The target is the ribonuclease P protein component of Idiomarina loihiensis.

Target sequence: MHKSISYGRELRLLTPSHFQTVFSNPPVKAVTAHVTMLATPNELGHPRIGVTVSKKRAKRAVDRNRIKRQIRETFRLRQHKIPAFDIVIIAKQGIVEQDNAALRDTLNYLWRKLAKRCEQYQSRS

Starting binder: MEIKKEVEIDGIKFTLKYIDGEYYGYDIGGILIEKEGNKPFFLLIDDDDDGKYIIDEKRLDSILERLKNVSKKTIEKLKKEIKEFVEEVNKRQ

Structure prediction before any mutation:
Amino acid sequence: MHKSISYGRELRLLTPSHFQTVFSNPPVKAVTAHVTMLATPNELGHPRIGVTVSKKRAKRAVDRNRIKRQIRETFRLRQHKIPAFDIVIIAKQGIVEQDNAALRDTLNYLWRKLAKRCEQYQSRS
Amino acid sequence: MEIKKEVEIDGIKFTLKYIDGEYYGYDIGGILIEKEGNKPFFLLIDDDDDGKYIIDEKRLDSILERLKNVSKKTIEKLKKEIKEFVEEVNKRQ
Repeated sequence: MHKSISYGRELRLLTPSHFQTVFSNPPVKAVTAHVTMLATPNELGHPRIGVTVSKKRAKRAVDRNRIKRQIRETFRLRQHKIPAFDIVIIAKQGIVEQDNAALRDTLNYLWRKLAKRCEQYQSRS
Repeated sequence: MEIKKEVEIDGIKFTLKYIDGEYYGYDIGGILIEKEGNKPFFLLIDDDDDGKYIIDEKRLDSILERLKNVSKKTIEKLKKEIKEFVEEVNKRQ
């Protein structure tokens, strides 16, 4: 069923490459009202993601885990279409009120938008 | 909210800082690890299904091996301190 689309430890970002630059002046960014994605190139040959859902944005652990599960699942299914970037995904105001279908639609849109911008960044440099 | 701990291990000072809130204009959760004379490490930590933060020990090992002029013995003690710090953060949730 999920040949080559598992979500293993190698896809998890623990410390982002150039983390100060990623937060202060990210080379690639994709944003909606409820989700921000920040990305910087890596040298690993595949993307990695780090997900942050603060307690300010989702007070209950069940809500944070629901949101993180959607982020990870949508990434897992698209991982081979995303360039080799380290990506931080940040939850924003109002995300808890998004149901799973709306959140999935938003995330799939953002993954496509981010991938295009990553490719454009690589072409220019 | 911020939780901070300073530790001295084998004569070397480290600062551990939990961040859950605004960081560089974003609402971010993670742990900052500082040692004098080194660039800080920022760890993106994640909570499990029970809301407890966990750290992958193998990845923490590989990150801590990048510390310069720190013995393997000191790194093991630092790793223990980081895990205890994360447990303290979990207790304050």

All structures and binding effects described here are predicted by computation, and none is measured at the bench.

The first step introduces Asp20Asn and Asp46Trp into the binder, and the variant ranks lower. No reliable complex is modelled. Binder loop residue Asp46 originally forms salt bridges with target Lys68 and Arg72, which tryptophan cannot do, although either mutation could be responsible. The starting design remains the baseline, to be replaced only when a variant outranks it.

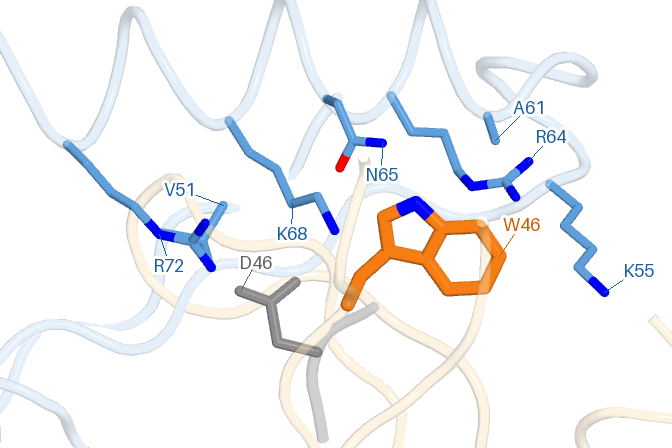
Asp46Trp laid onto the earlier pose near target Lys68 and Arg72, with the old side chain gray, the new one orange and target residues blue. These views use one predicted model apiece and draw its polar contacts as dashes; some don't hold up in repeat predictions, and the text doesn't count them.

Arg66Glu, in the binder's helix, is predicted to improve binding. Arginine only grazes target Thr15, whereas glutamate rests against it. The charge reversal plausibly suits a target rich in lysine and arginine. Glu66 enters the baseline.

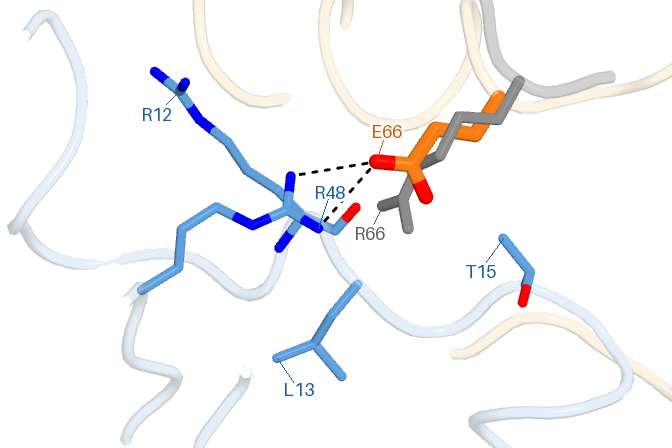
Arg66Glu near target Thr15 and Arg48, with the old binder laid onto the new pose.

Asp20Glu with Pro40Ile ranks far lower and leaves the binding arrangement uncertain. In the baseline, binder Asp20 hydrogen-bonds to the backbone of target Lys55, and binder Pro40 lies against target Phe19. A longer acid may misplace the bond, or losing proline may loosen its loop.

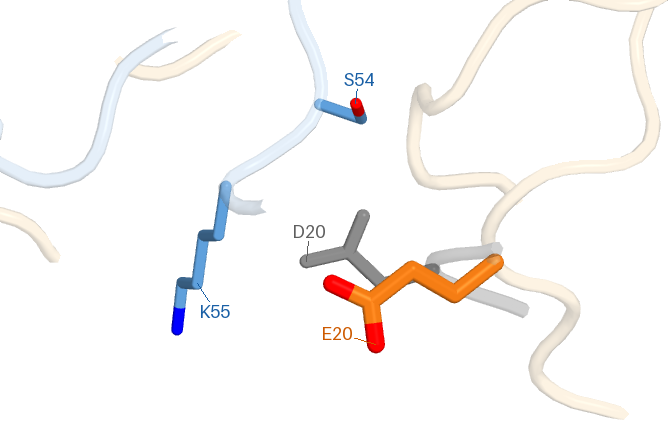
Asp20Glu laid onto the earlier pose beside target Ser54 and Lys55.

With Tyr24Ala, the modelled interface deteriorates sharply. This binder loop tyrosine covers target Phe23 and Ser24, while alanine scarcely reaches the former. Packing around target Phe19 also rearranges, suggesting that a sizeable side chain here helps seat the binder on the aromatic patch.

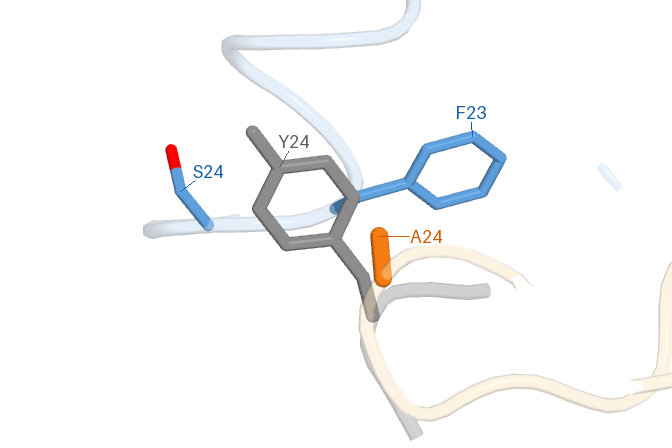
Tyr24Ala beside target Phe23 and Ser24.

Asp20Asn alone, in the binder's second strand, is disfavored by the calculation. The amide keeps the hydrogen bond to target Lys55 but no longer packs against it, and the binder shifts. Since the side chains are similar in size, the missing negative charge is a likely cause.

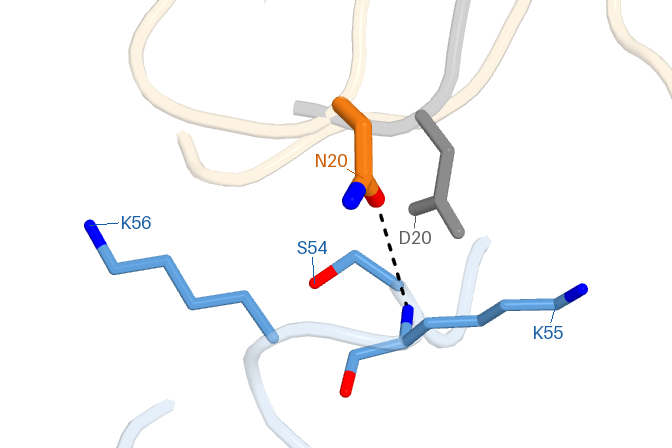
Asp20Asn beside target Ser54, Lys55 and Lys56.

Phe42Val, in the binder's fourth strand, is predicted to impair binding. Both side chains touch target Phe19, so the contacts offer no clear explanation. Valine may simply cover the ring less fully.

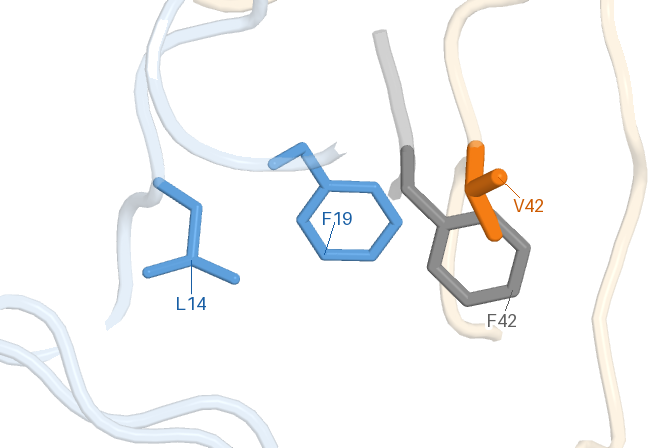
Phe42Val near target Leu14 and Phe19.

The next step pairs Tyr24Ala with Asp46Asn and ranks lower. Alanine again gives up most contact with target Phe23, and asparagine trades salt bridges to target Lys68 and Arg72 for a hydrogen bond to the latter. Yet the drop is smaller than for Tyr24Ala alone, so this pair does not establish a cost for Asp46Asn.

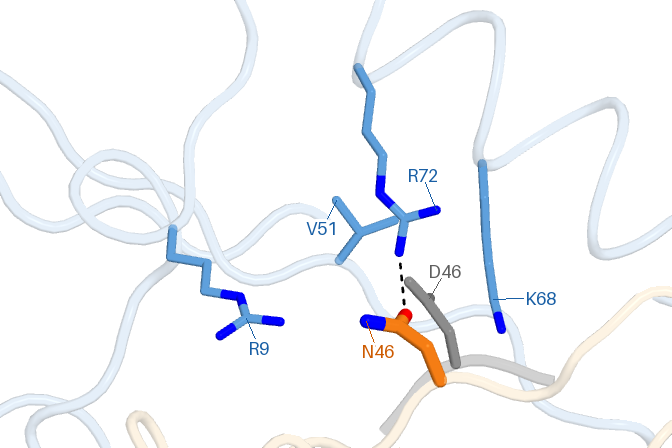
Asp46Asn near target Lys68 and Arg72.

Together, Tyr24Lys and Ile28His are strongly disfavored, and the model cannot place the binder reliably. Both original residues touch target Phe23, and binder Ile28, in the third strand, also meets target Thr52 and Ile90. Polar replacements probably suit this largely nonpolar surface poorly.

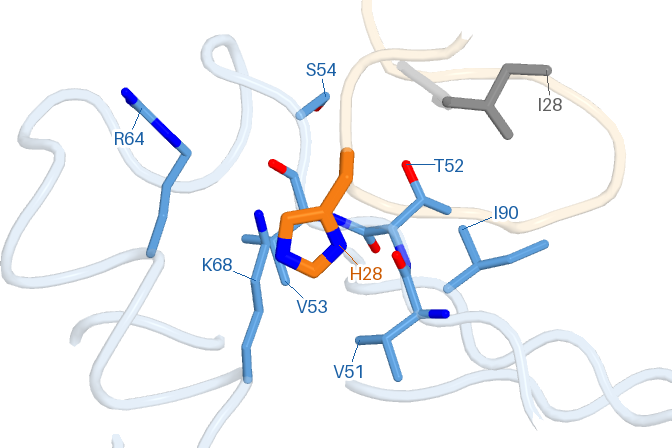
Ile28His laid onto the earlier pose near target Thr52 and Ile90.

With the loop mutations Ile45Leu and Asp56Glu, the modelled interface improves. Neither original residue holds a steady target contact in the baseline. Binder Leu45 now brushes target Lys68, and binder Glu56 forms a salt bridge with target Arg12. Glutamate's extra reach may explain the gain, but it is not tested alone. Both mutations are carried forward.

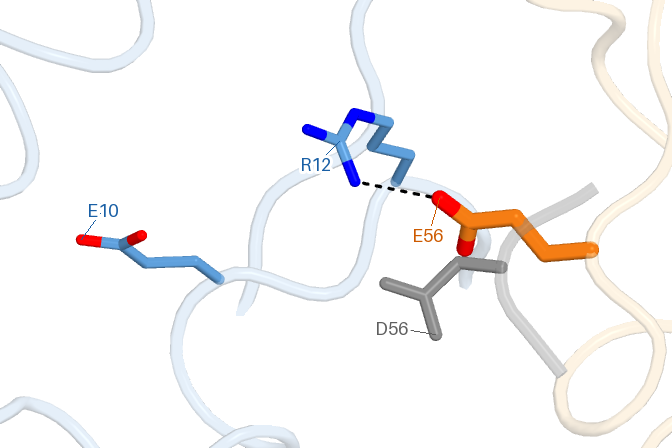
Asp56Glu near target Glu10 and Arg12.

Asp48Tyr combined with Gly51Lys ranks far lower, with no dependable pose. The original binder loop residues skim target Lys55, Ala61, Arg64 and Asn65. Added bulk, a more positive charge beside basic residues, or the loss of glycine's flexibility could each contribute.

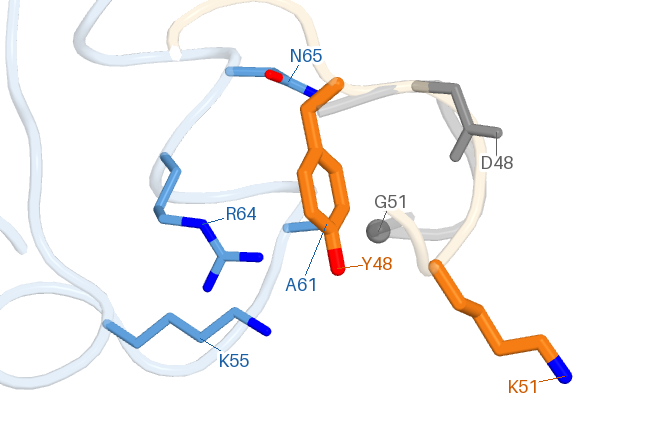
Asp48Tyr and Gly51Lys laid onto the earlier pose near target Lys55, Arg64 and Asn65.

Asp27Ala and Asp46Asn are jointly predicted to impair binding. Binder position 27, in the third strand, loses salt bridges to target Lys56 and Arg57. Binder position 46 loses those to target Arg12, Lys68 and Arg72, keeping a hydrogen bond to the last. Poorer charge pairing is the likely reason, though each site's share is unknown.

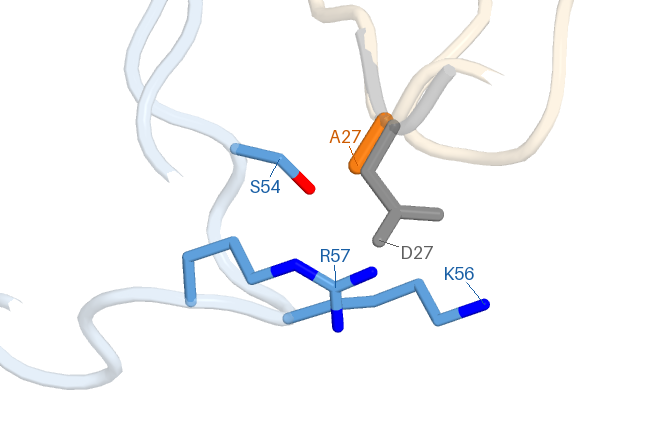
Asp27Ala beside target Lys56 and Arg57.

When Gly29Asp accompanies Asp46Asn, the modelled interface deteriorates. Binder position 29 exchanges its backbone hydrogen bond to target Thr52 for bonds to target Ser54 and Lys55, and binder Asn46 again lacks the salt bridges. The pose shifts, and binder Asp20 releases target Lys55, so the new bonds apparently fail to repay the losses.

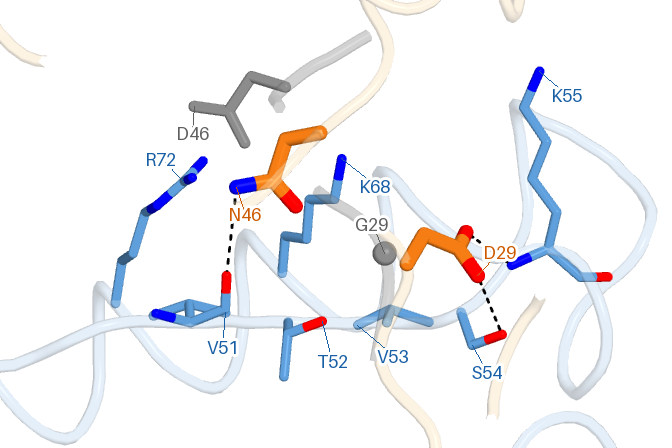
Gly29Asp and Asp46Asn near target Thr52, Ser54, Lys55 and Arg72.

Tyr24Met with Gly29Gln is favored by the calculation. Methionine settles against target Phe19, suggesting that a long nonpolar side chain can stand in for the ring where alanine cannot. Glutamine preserves the backbone hydrogen bond to target Thr52. Their contributions cannot be separated, and both join the baseline.

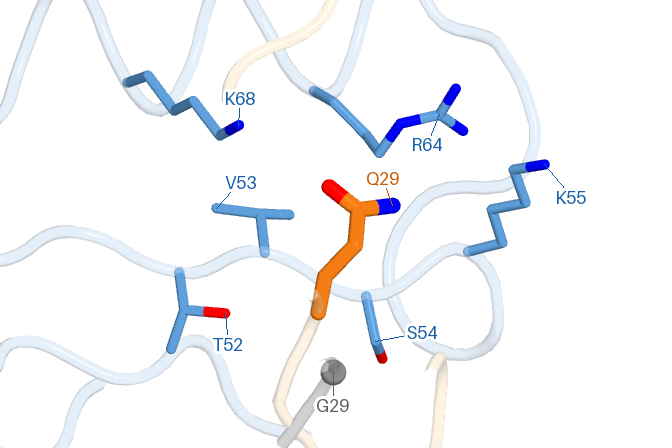
Gly29Gln near target Thr52, Val53 and Ser54.

Adding Gln29Asn and Phe41Tyr gives a variant that ranks higher. Binder position 29 keeps its bond to target Thr52, and either ring at binder position 41 lies against target Leu13, Thr15 and Pro16. These unchanged contacts do not explain the gain. Elsewhere, binder Met24 moves from target Phe19 toward Gln20, and binder Pro40 meets target Phe19. Both mutations are retained.

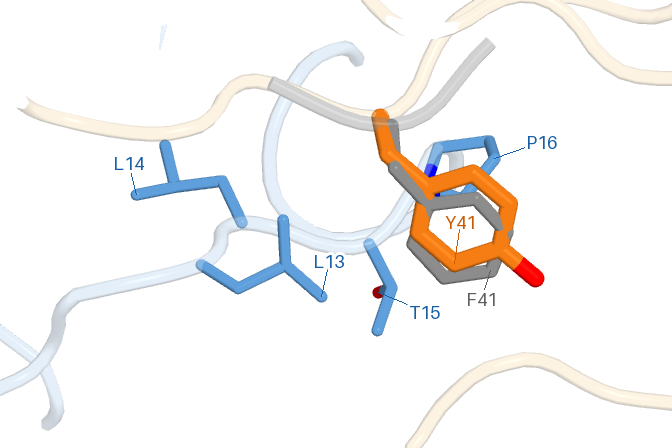
Phe41Tyr beside target Leu13, Thr15 and Pro16.

Asp46Ser with Asp48Pro is predicted to impair binding severely. Serine loses the salt bridges to target Arg12, Lys68 and Arg72. Proline, which restricts the backbone and lacks an amide hydrogen, loses the backbone hydrogen bond to target Asn65. Together they probably unseat the binder's acidic loop.

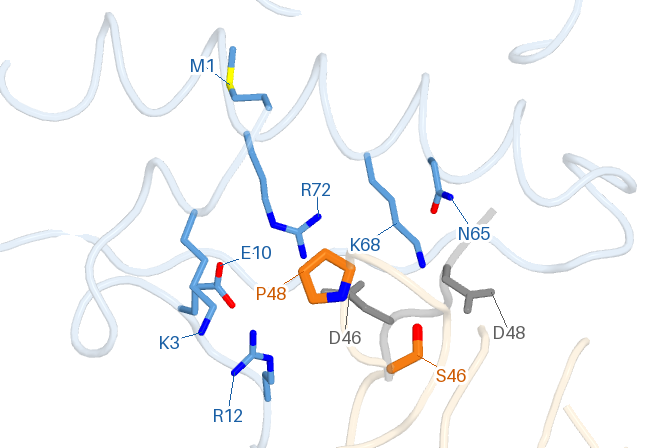
Asp46Ser and Asp48Pro near target Arg12, Asn65, Lys68 and Arg72.

The step combining Asn29Asp and Asp50Pro ranks far lower. The bond to target Thr52 survives, and binder position 50 still only grazes target Ala61. However, binder Asp47 and Asp49 lose contacts with target Asn65 and Val62, respectively. Proline may distort their loop, though a cost from the new aspartate cannot be excluded.

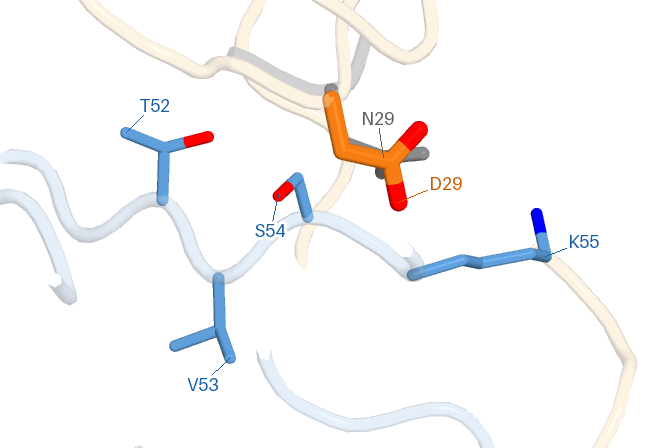
Asn29Asp beside target Thr52 and Ser54.

With Asp20Tyr and Arg59Val, the modelled interface deteriorates greatly. Tyrosine leans on target Lys55 and Lys56 without aspartate's hydrogen bond. In the binder's helix, valine touches target Pro16, giving up arginine's salt bridge to target Glu10 and its contact with target Tyr7. The binder shifts, perhaps because these polar links help fix its position.

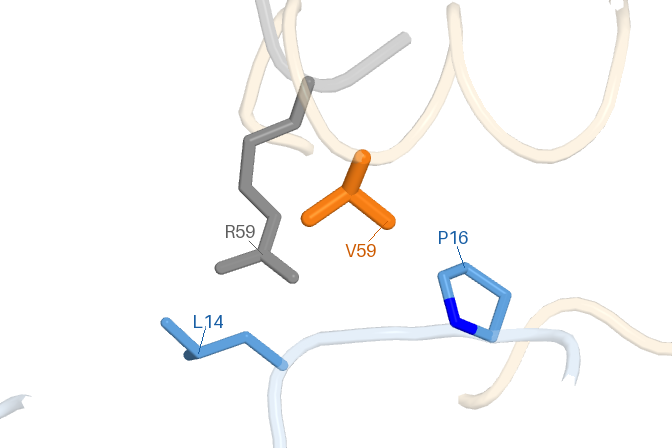
Arg59Val near target Leu14 and Pro16, with the old binder laid onto the new pose.

Pro40Glu with Glu66Asp is strongly disfavored. In the baseline, binder Pro40 touches target Phe19 and binder Glu66 forms a salt bridge with target Arg48. Neither replacement holds a steady contact, and the pose moves. Glutamate may be too polar for the aromatic patch, and aspartate too short to reach the arginine.

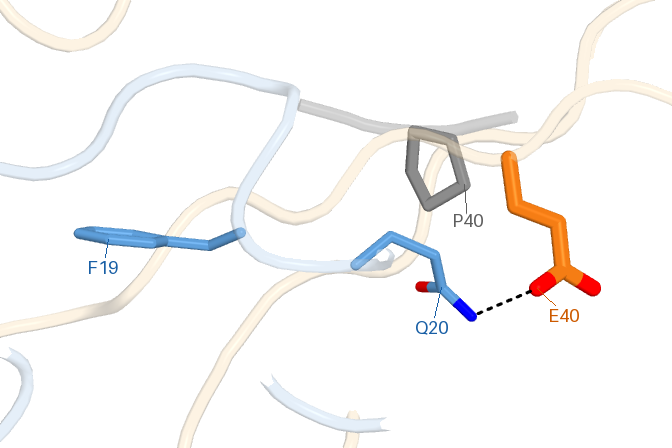
Pro40Glu near target Phe19 and Gln20.

The best design carries Tyr24Met, Gly29Asn, Phe41Tyr, Ile45Leu, Asp56Glu and Arg66Glu. It ranks far higher than the start, and its interface is predicted with confidence.

Final binder: MEIKKEVEIDGIKFTLKYIDGEYMGYDINGILIEKEGNKPYFLLLDDDDDGKYIIEEKRLDSILEELKNVSKKTIEKLKKEIKEFVEEVNKRQ

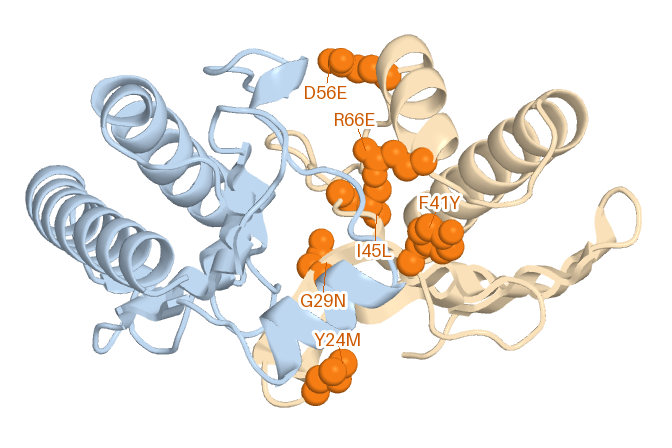
The final complex, with the target pale blue, the binder pale orange and side chains that differ from the start as orange spheres.

Against this target, the predictions favor nonpolar cover for its Phe19 and Phe23, supplied by binder Tyr23, Met24, Tyr26, Ile28, Leu32, Pro40 and Phe42. Binder Tyr41 adds a ring against target Leu13, Thr15 and Pro16. Backbone hydrogen bonds link binder Asn29, Phe42 and Leu44 to target Thr52, Leu14 and Arg12, respectively.

Around this core, they favor acids facing basic residues: binder Asp20 at target Lys55, Asp27 at target Arg57, Glu66 at target Arg48, and the loop from Asp46 to Asp49 at target Arg12, Arg64, Lys68 and Arg72. Binder Arg59 supplies the opposite pairing with target Glu10.

Single mutations argue against small side chains at binder positions 24 and 42 and against neutralizing Asp20. With less certainty, paired mutations argue against polar groups on the aromatic patch, aspartate at binder position 29, the loss of Asp46, and proline in the acidic loop.